Engineer: A tryptophan on one of the target's helices sits beside a sheet bearing leucines and phenylalanines. That is our site on bacterial isopentenyl-diphosphate Delta-isomerase, and the binder is a 64-residue helical miniprotein.

The target sequence is MKTEFFPIVNEKGEIIGKESREKCHSGSFLLHPVVHLHVLNSNNEIYLQKRAKNKDVQPGKWDTSVGGHVDYGETIEEALKREAFEELGIQKFEPEFLYQYIYTSDVESELVYSYFTFYDGFISPSKDEISEGRFWKVEEIEQLMKKGIFTLNFEYEWKKWKEWNPNHK

The starting binder is DDSDDSSREAFLELIASMMYLAAGGNPELGERFAERLKRSAANLRGIRKEAREFRREIRRAAAQ

Predicted complex (target, then binder):
Amino acid sequence: MKTEFFPIVNEKGEIIGKESREKCHSGSFLLHPVVHLHVLNSNNEIYLQKRAKNKDVQPGKWDTSVGGHVDYGETIEEALKREAFEELGIQKFEPEFLYQYIYTSDVESELVYSYFTFYDGFISPSKDEISEGRFWKVEEIEQLMKKGIFTLNFEYEWKKWKEWNPNHK
Amino acid sequence: DDSDDSSREAFLELIASMMYLAAGGNPELGERFAERLKRSAANLRGIRKEAREFRREIRRAAAQ
Repeated sequence: MKTEFFPIVNEKGEIIGKESREKCHSGSFLLHPVVHLHVLNSNNEIYLQKRAKNKDVQPGKWDTSVGGHVDYGETIEEALKREAFEELGIQKFEPEFLYQYIYTSDVESELVYSYFTFYDGFISPSKDEISEGRFWKVEEIEQLMKKGIFTLNFEYEWKKWKEWNPNHK
Repeated sequence: DDSDDSSREAFLELIASMMYLAAGGNPELGERFAERLKRSAANLRGIRKEAREFRREIRRAAAQ
């Protein structure tokens, strides 16, 4: 079938190359961009998706609302909109950029562009990619941190947020 | 005691932390947003308004 290609980037996100998905995930640790979207609603909840059990990485764990790779030739915003639609069926939303950061796992190195959005519309999780999806209360997530329930990359962002909460006492 | 109030407070703290990080860890900007959010964000519309205004402040600060 078709080979997926990713842009290879420096730490500032400037494109310096192009490589296959296979190369990027086979121990090269070539830095390539991904997008994350955190979907929040008016009931004070955050949407999480449960990865399908047939996923190669972290199967069956609860993950960020939307997450996916930027394809070569896409802008970051184009990838964000495409992934939100493909994974959750979300078409109209107002993304708010948070930050970018480098996340290195055992298998790859990613330049993550992280966003959030407020969204009360219909969500239709992709049955091919997502075994289950729902909104969670913050307290539910906090009670289950570090228990193997969530993906490591989601827990990484959660930890960032909790480290900088000035009202945490 | 209302658990909905506690849950809402935790949610607003989460959003404030997200926006603090979006400001590049700039404590002055992040703290201003967190305080505005606690005072005025009674619903999703208010939260969206504060996020849009804060994003404009981040852009203005970046343009300096």

Analyst: That tryptophan is the target's Trp161, which faces the binder's first helix. All structures and binding outcomes here are computed, not measured. Each candidate mutates the working design, the best binder so far, and is compared with it.

Engineer: The binder's Ser7, in the first helix, hydrogen-bonds to target Glu139, and Ala51, in the third, grazes target Phe116. Should I expect Ser7Ala with Ala51Asp to boost binding?

Analyst: No, expect a steep decline. The candidate has no reliable predicted placement. Losing a hydroxyl or putting a charge beside an aromatic ring could each be costly, and the pair doesn't separate them.

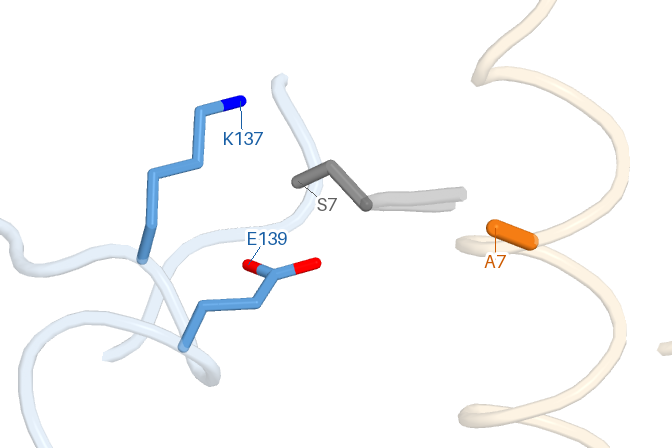
Ser7Ala, overlaid on the earlier pose near target Lys137 and Glu139, with the old side chain gray, the new one orange and target residues blue. The close-ups each come from a single predicted structure, whose polar contacts are dashed; only those that persist from model to model count as bonds in the text.

Engineer: Is Ser7Arg with Leu44Tyr bad news? Besides Ser7's bond to Glu139, the third helix's Leu44 rests against target Ser42 and Phe118.

Analyst: Neither good nor bad, by prediction. Tyr44 keeps those partners, while Arg7 gives up the bond and approaches the target's like-charged Lys137. Binder Arg52 gains a salt bridge to target Glu96 and Arg48 loses a backbone bond, so the changes may cancel.

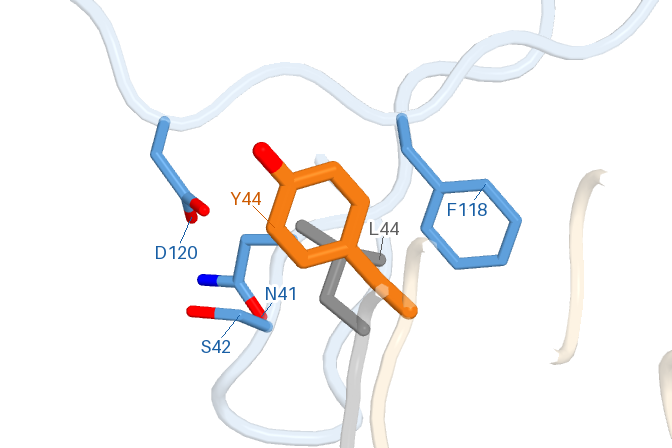
Leu44Tyr beside target Ser42 and Phe118.

Engineer: Leu14, in the first helix, lies against target Trp158 and Trp161. How does Leu14Val change affinity?

Analyst: It probably leaves it unchanged. Valine retains both tryptophans and adds target Val138, so a smaller aliphatic group seems sufficient.

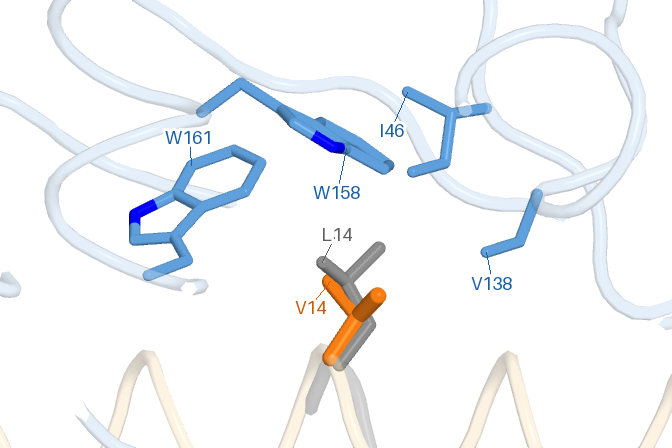
Leu14Val among target Val138, Trp158 and Trp161.

Engineer: Further along, Ala22 touches target Leu98. Would the binder bind better or worse after Ala22Leu?

Analyst: Worse, apparently, and the modelled placement becomes uncertain. The likely reason is that a methyl group fits against the strand where leucine has too little room.

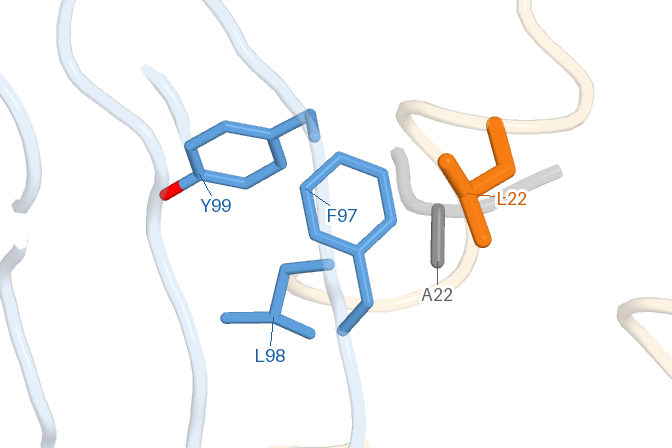
Ala22Leu near target Phe97, Leu98 and Tyr99.

Engineer: Back to Ala51, which only brushes target Phe116. Is the effect of Ala51Ile on affinity positive, negative or null?

Analyst: Strongly positive in the prediction. Isoleucine reaches both Phe116 and Phe118 of the target, plausibly filling hydrophobic space that alanine leaves empty. This becomes the working design.

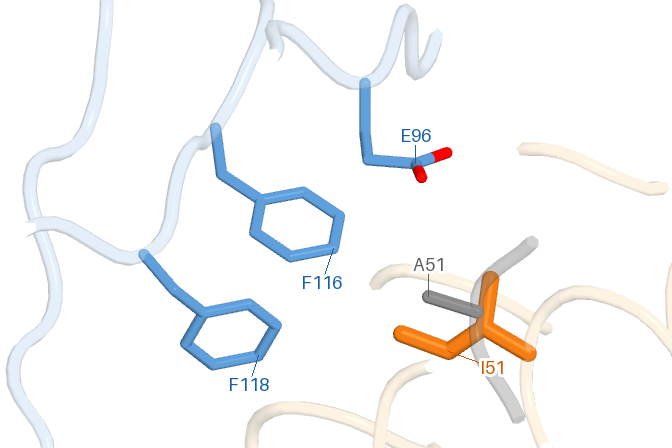
Ala51Ile beside target Phe116 and Phe118.

Engineer: Pro27, in the second helix, has no lasting target contact, and Leu44 meets target Ser42 and Phe118. Does Pro27Asp with Leu44Pro enhance binding?

Analyst: Yes, it is predicted to. Asp27 skims target Trp164, Pro44 keeps leucine's partners, and binder Glu13 gains target Pro166. Yet Ile51 loses Phe118, and Arg48 its bond to that residue's backbone. The contacts don't explain the gain or assign it to either mutation. Both join Ile51 in the working design.

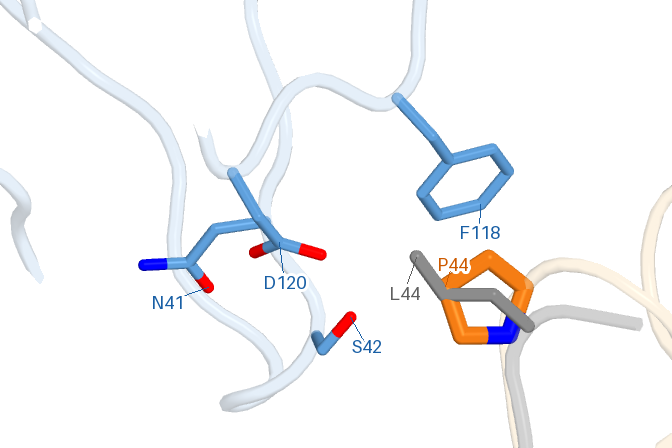
Leu44Pro near target Ser42 and Phe118.

Engineer: Leu14 meets the target's Trp158 and Trp161, and Ala16 just reaches its Trp164. Should I expect Leu14Phe with Ala16Glu to boost binding?

Analyst: No, expect a large decline. Phe14 adds target Leu40, Ile46 and Val138, and Glu16 skims Pro166 and Asn167, but the binder's Ser7 and Arg8 lose their holds. The ring may displace the helix, though glutamate could also contribute.

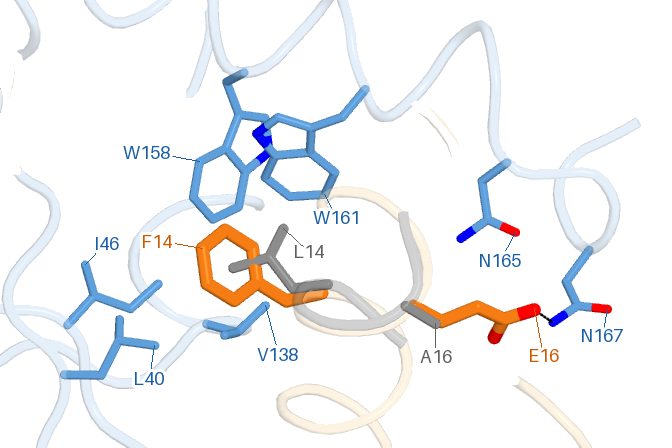
Leu14Phe and Ala16Glu with target Leu40, Ile46, Trp158, Trp161 and Asn167.

Engineer: Leu21, late in the first helix, contacts target Tyr99, Lys160 and Trp161. Is Leu21Gln bad news for binding?

Analyst: Neither good nor bad is the prediction. Glutamine keeps Tyr99 and Lys160, loses Trp161 and hydrogen-bonds to Lys160's backbone. That bond may offset the lost packing.

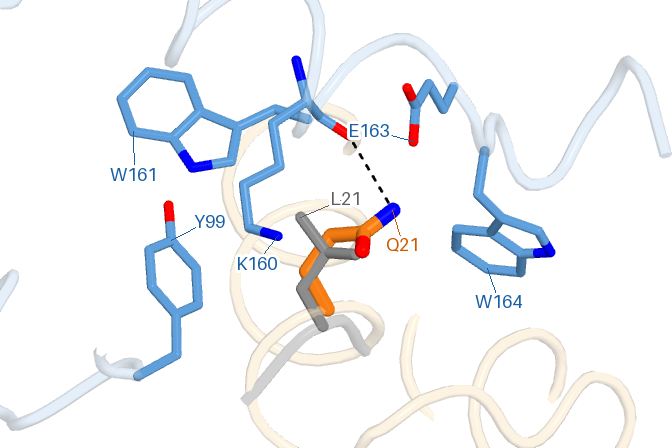
Leu21Gln near target Tyr99, Lys160 and Trp161.

Engineer: Ala10, early in that helix, touches target Val138. How does Ala10Gln change affinity?

Analyst: It probably stays the same. Glutamine keeps that contact and adds none, perhaps because its amide points toward solvent.

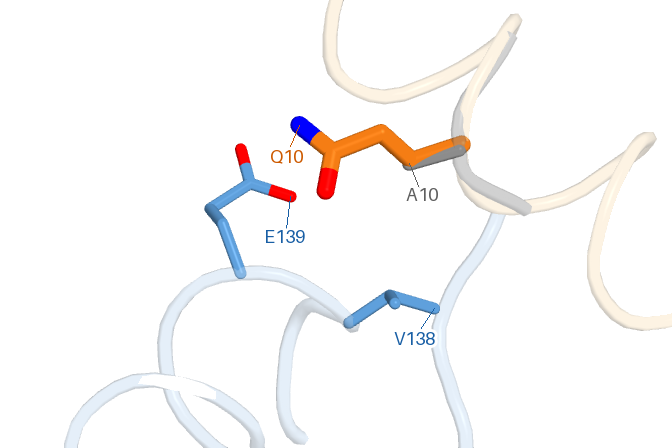
Ala10Gln beside target Val138 and Glu139.

Engineer: Phe11 nestles among target Leu40, Asn44, Glu45, Phe118 and Val138, while the second helix's Ala34 meets target Pro166. Is binding better or worse after Phe11Ala with Ala34Thr?

Analyst: Much worse, as modelled. Ala11 retains only Asn44, whereas Thr34 still meets Pro166. Emptying the ring's pocket is the likelier cause, although neither mutation appears alone.

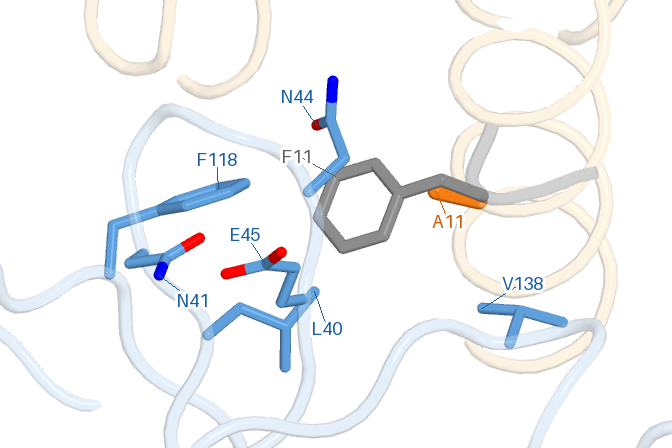
Phe11Ala amid target Leu40, Asn44, Glu45, Phe118 and Val138.

Engineer: Ser6, near the binder's N-terminus, hardly reaches target Glu139. Is the effect of Ser6Val positive, negative or null?

Analyst: Null, by prediction. Valine makes no persistent contact, suggesting that this position lies outside the useful interface.

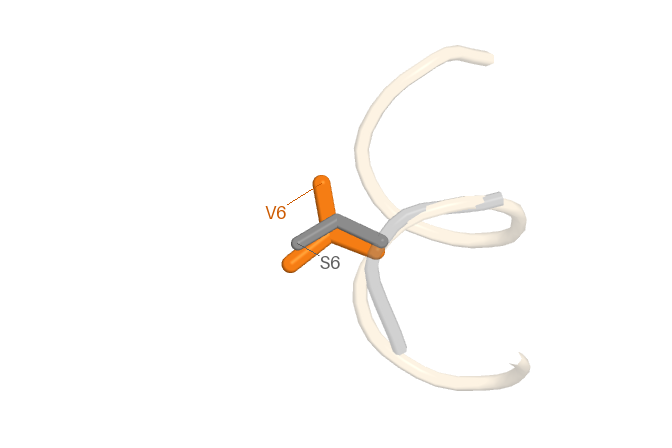
Ser6Val, with no target residue near enough to draw.

Engineer: Leu21 contacts target Tyr99, Lys160 and Trp161, and the third helix's Ile47 leans on target Phe118. Does Leu21Tyr with Ile47Arg enhance binding?

Analyst: No, predicted binding is essentially unaltered. Tyr21 adds target Trp164 and a bond to Lys160's backbone. Arg47 keeps Phe118 and hydrogen-bonds to target Asn44, while binder Phe11 loses Phe118. Both positions seem to accept polar tips on side chains that still pack.

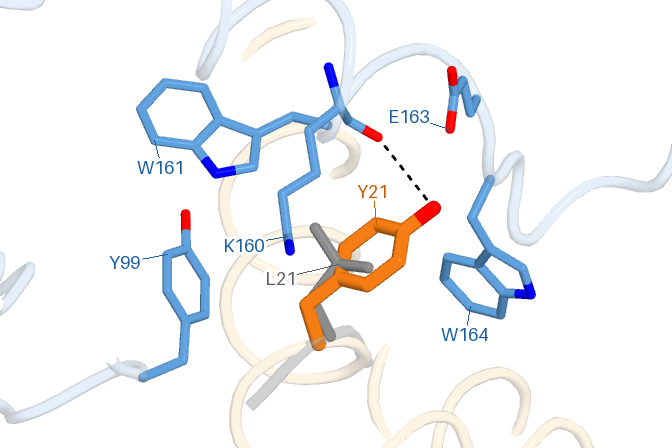
Leu21Tyr among target Tyr99, Lys160, Trp161 and Trp164.

Engineer: Ala16 grazes target Trp164, and Met18 lies among target Leu98, Phe116 and Trp161. Should I expect Ala16Leu with Met18Leu to boost binding?

Analyst: No, expect a sharp decline. Leu16 has no stable contact and Leu18 keeps methionine's partners, but binder Arg8 and Glu13 lose theirs. Branched leucine may fit less well than flexible methionine. However, both candidates that enlarge Ala16 fare badly, so that position is also suspect.

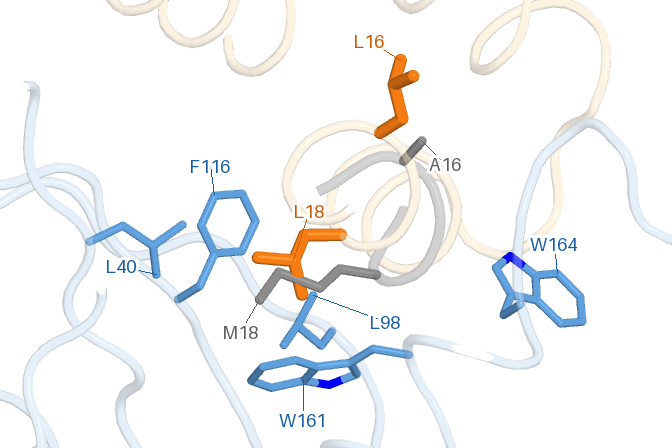
Met18Leu and Ala16Leu with target Leu98, Phe116, Trp161 and Trp164.

Engineer: Ser7 hydrogen-bonds to target Glu139, and the second helix's Glu31 skims target Trp164 and Pro166. Is Ser7Glu with Glu31Arg bad news?

Analyst: Neither good nor bad, in the models. Glu7 meets target Lys137 and the like-charged Glu139, and Arg31 settles against Pro166. Binder Ser6 takes over the bond to Glu139, which may compensate. With Ser7 apparently replaceable, Asp51 looks the likelier problem in the first candidate.

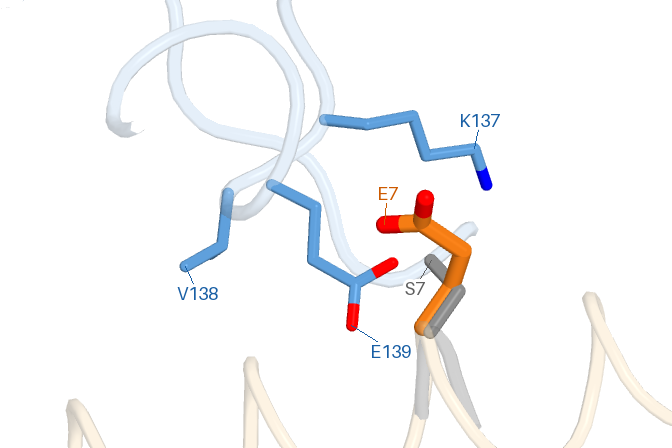
Ser7Glu beside target Lys137, Val138 and Glu139.

Engineer: Arg55, in the third helix, forms a salt bridge with target Glu96 and bonds to the backbone of target Phe97. How does Arg55Tyr change affinity?

Analyst: It probably lowers it greatly. Tyrosine touches both residues and keeps the backbone bond, but cannot supply the charge. Binder Ile15 and Met18 also lose hydrophobic contacts, so the salt bridge may help seat the whole binder.

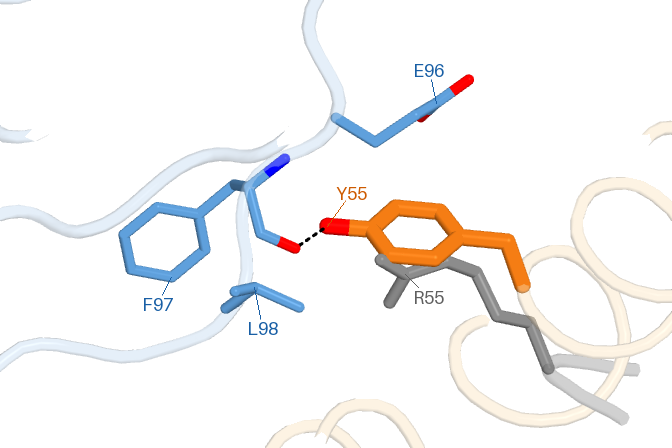
Arg55Tyr near target Glu96 and Phe97.

Engineer: Arg8, in the first helix, rests on target Asn44, and Leu14 on target Trp158 and Trp161. Is binding better or worse after Arg8Lys with Leu14Phe?

Analyst: Worse, apparently. Lys8 only brushes Asn44. Phe14 again gathers extra partners, but binder Ile15 loses target Leu40 and Phe118, and Ser17 loses its bond to Trp161's backbone. Both Phe14 candidates decline, which suggests crowding without isolating it.

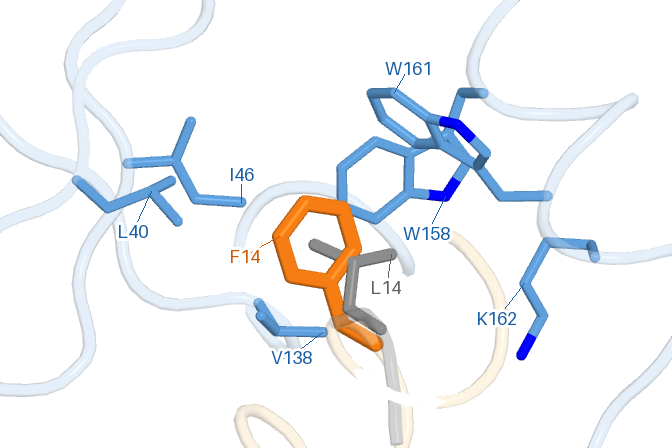
Leu14Phe among target Leu40, Ile46, Val138, Trp158 and Trp161.

Engineer: Glu31 lightly touches target Trp164 and Pro166, and Ile47 contacts target Phe118. Is the effect of Glu31Ala with Ile47Met positive, negative or null?

Analyst: Negative, as predicted. Ala31 only skims Trp164, and Met47 keeps Phe118. These small contact changes don't account for the decline.

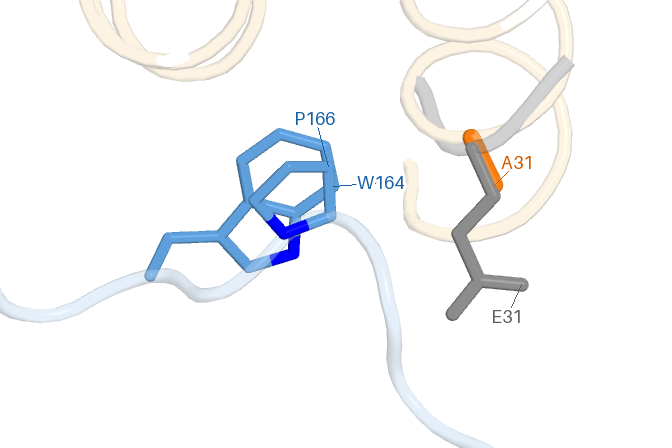
Glu31Ala near target Trp164 and Pro166.

Engineer: Which design comes out best overall?

Analyst: The one carrying Pro27Asp, Leu44Pro and Ala51Ile. It is predicted to bind far better than the starting binder, with a confidently modelled interface.

Its sequence is DDSDDSSREAFLELIASMMYLAAGGNDELGERFAERLKRSAANPRGIRKEIREFRREIRRAAAQ

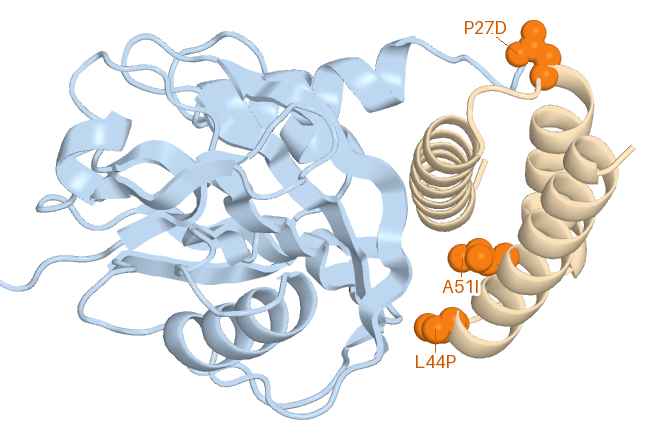
The final complex, with the target pale blue, the binder pale orange and side chains that differ from the start as orange spheres.

Engineer: What does this target want from a binder?

Analyst: The predictions favor a closely fitted hydrophobic first helix: an aromatic ring at binder position 11, a modest aliphatic group at 14 against target Trp158 and Trp161, and a small residue at 22 against target Leu98. Ala16 and Met18 are best kept, though they only change in pairs. From the third helix, they favor isoleucine at 51 against target Phe116 and arginine at 55 paired with target Glu96. Asp27 and Pro44 are favored together, while binder positions 6, 7, 10 and 21 tolerate variety.

The changes to avoid are enlarging 22, removing the charge at 55 and, with less certainty, shrinking 11, putting a ring at 14 or placing an acid at 51. Extra contacts at one position do not ensure better predicted binding, especially when its neighbors lose theirs.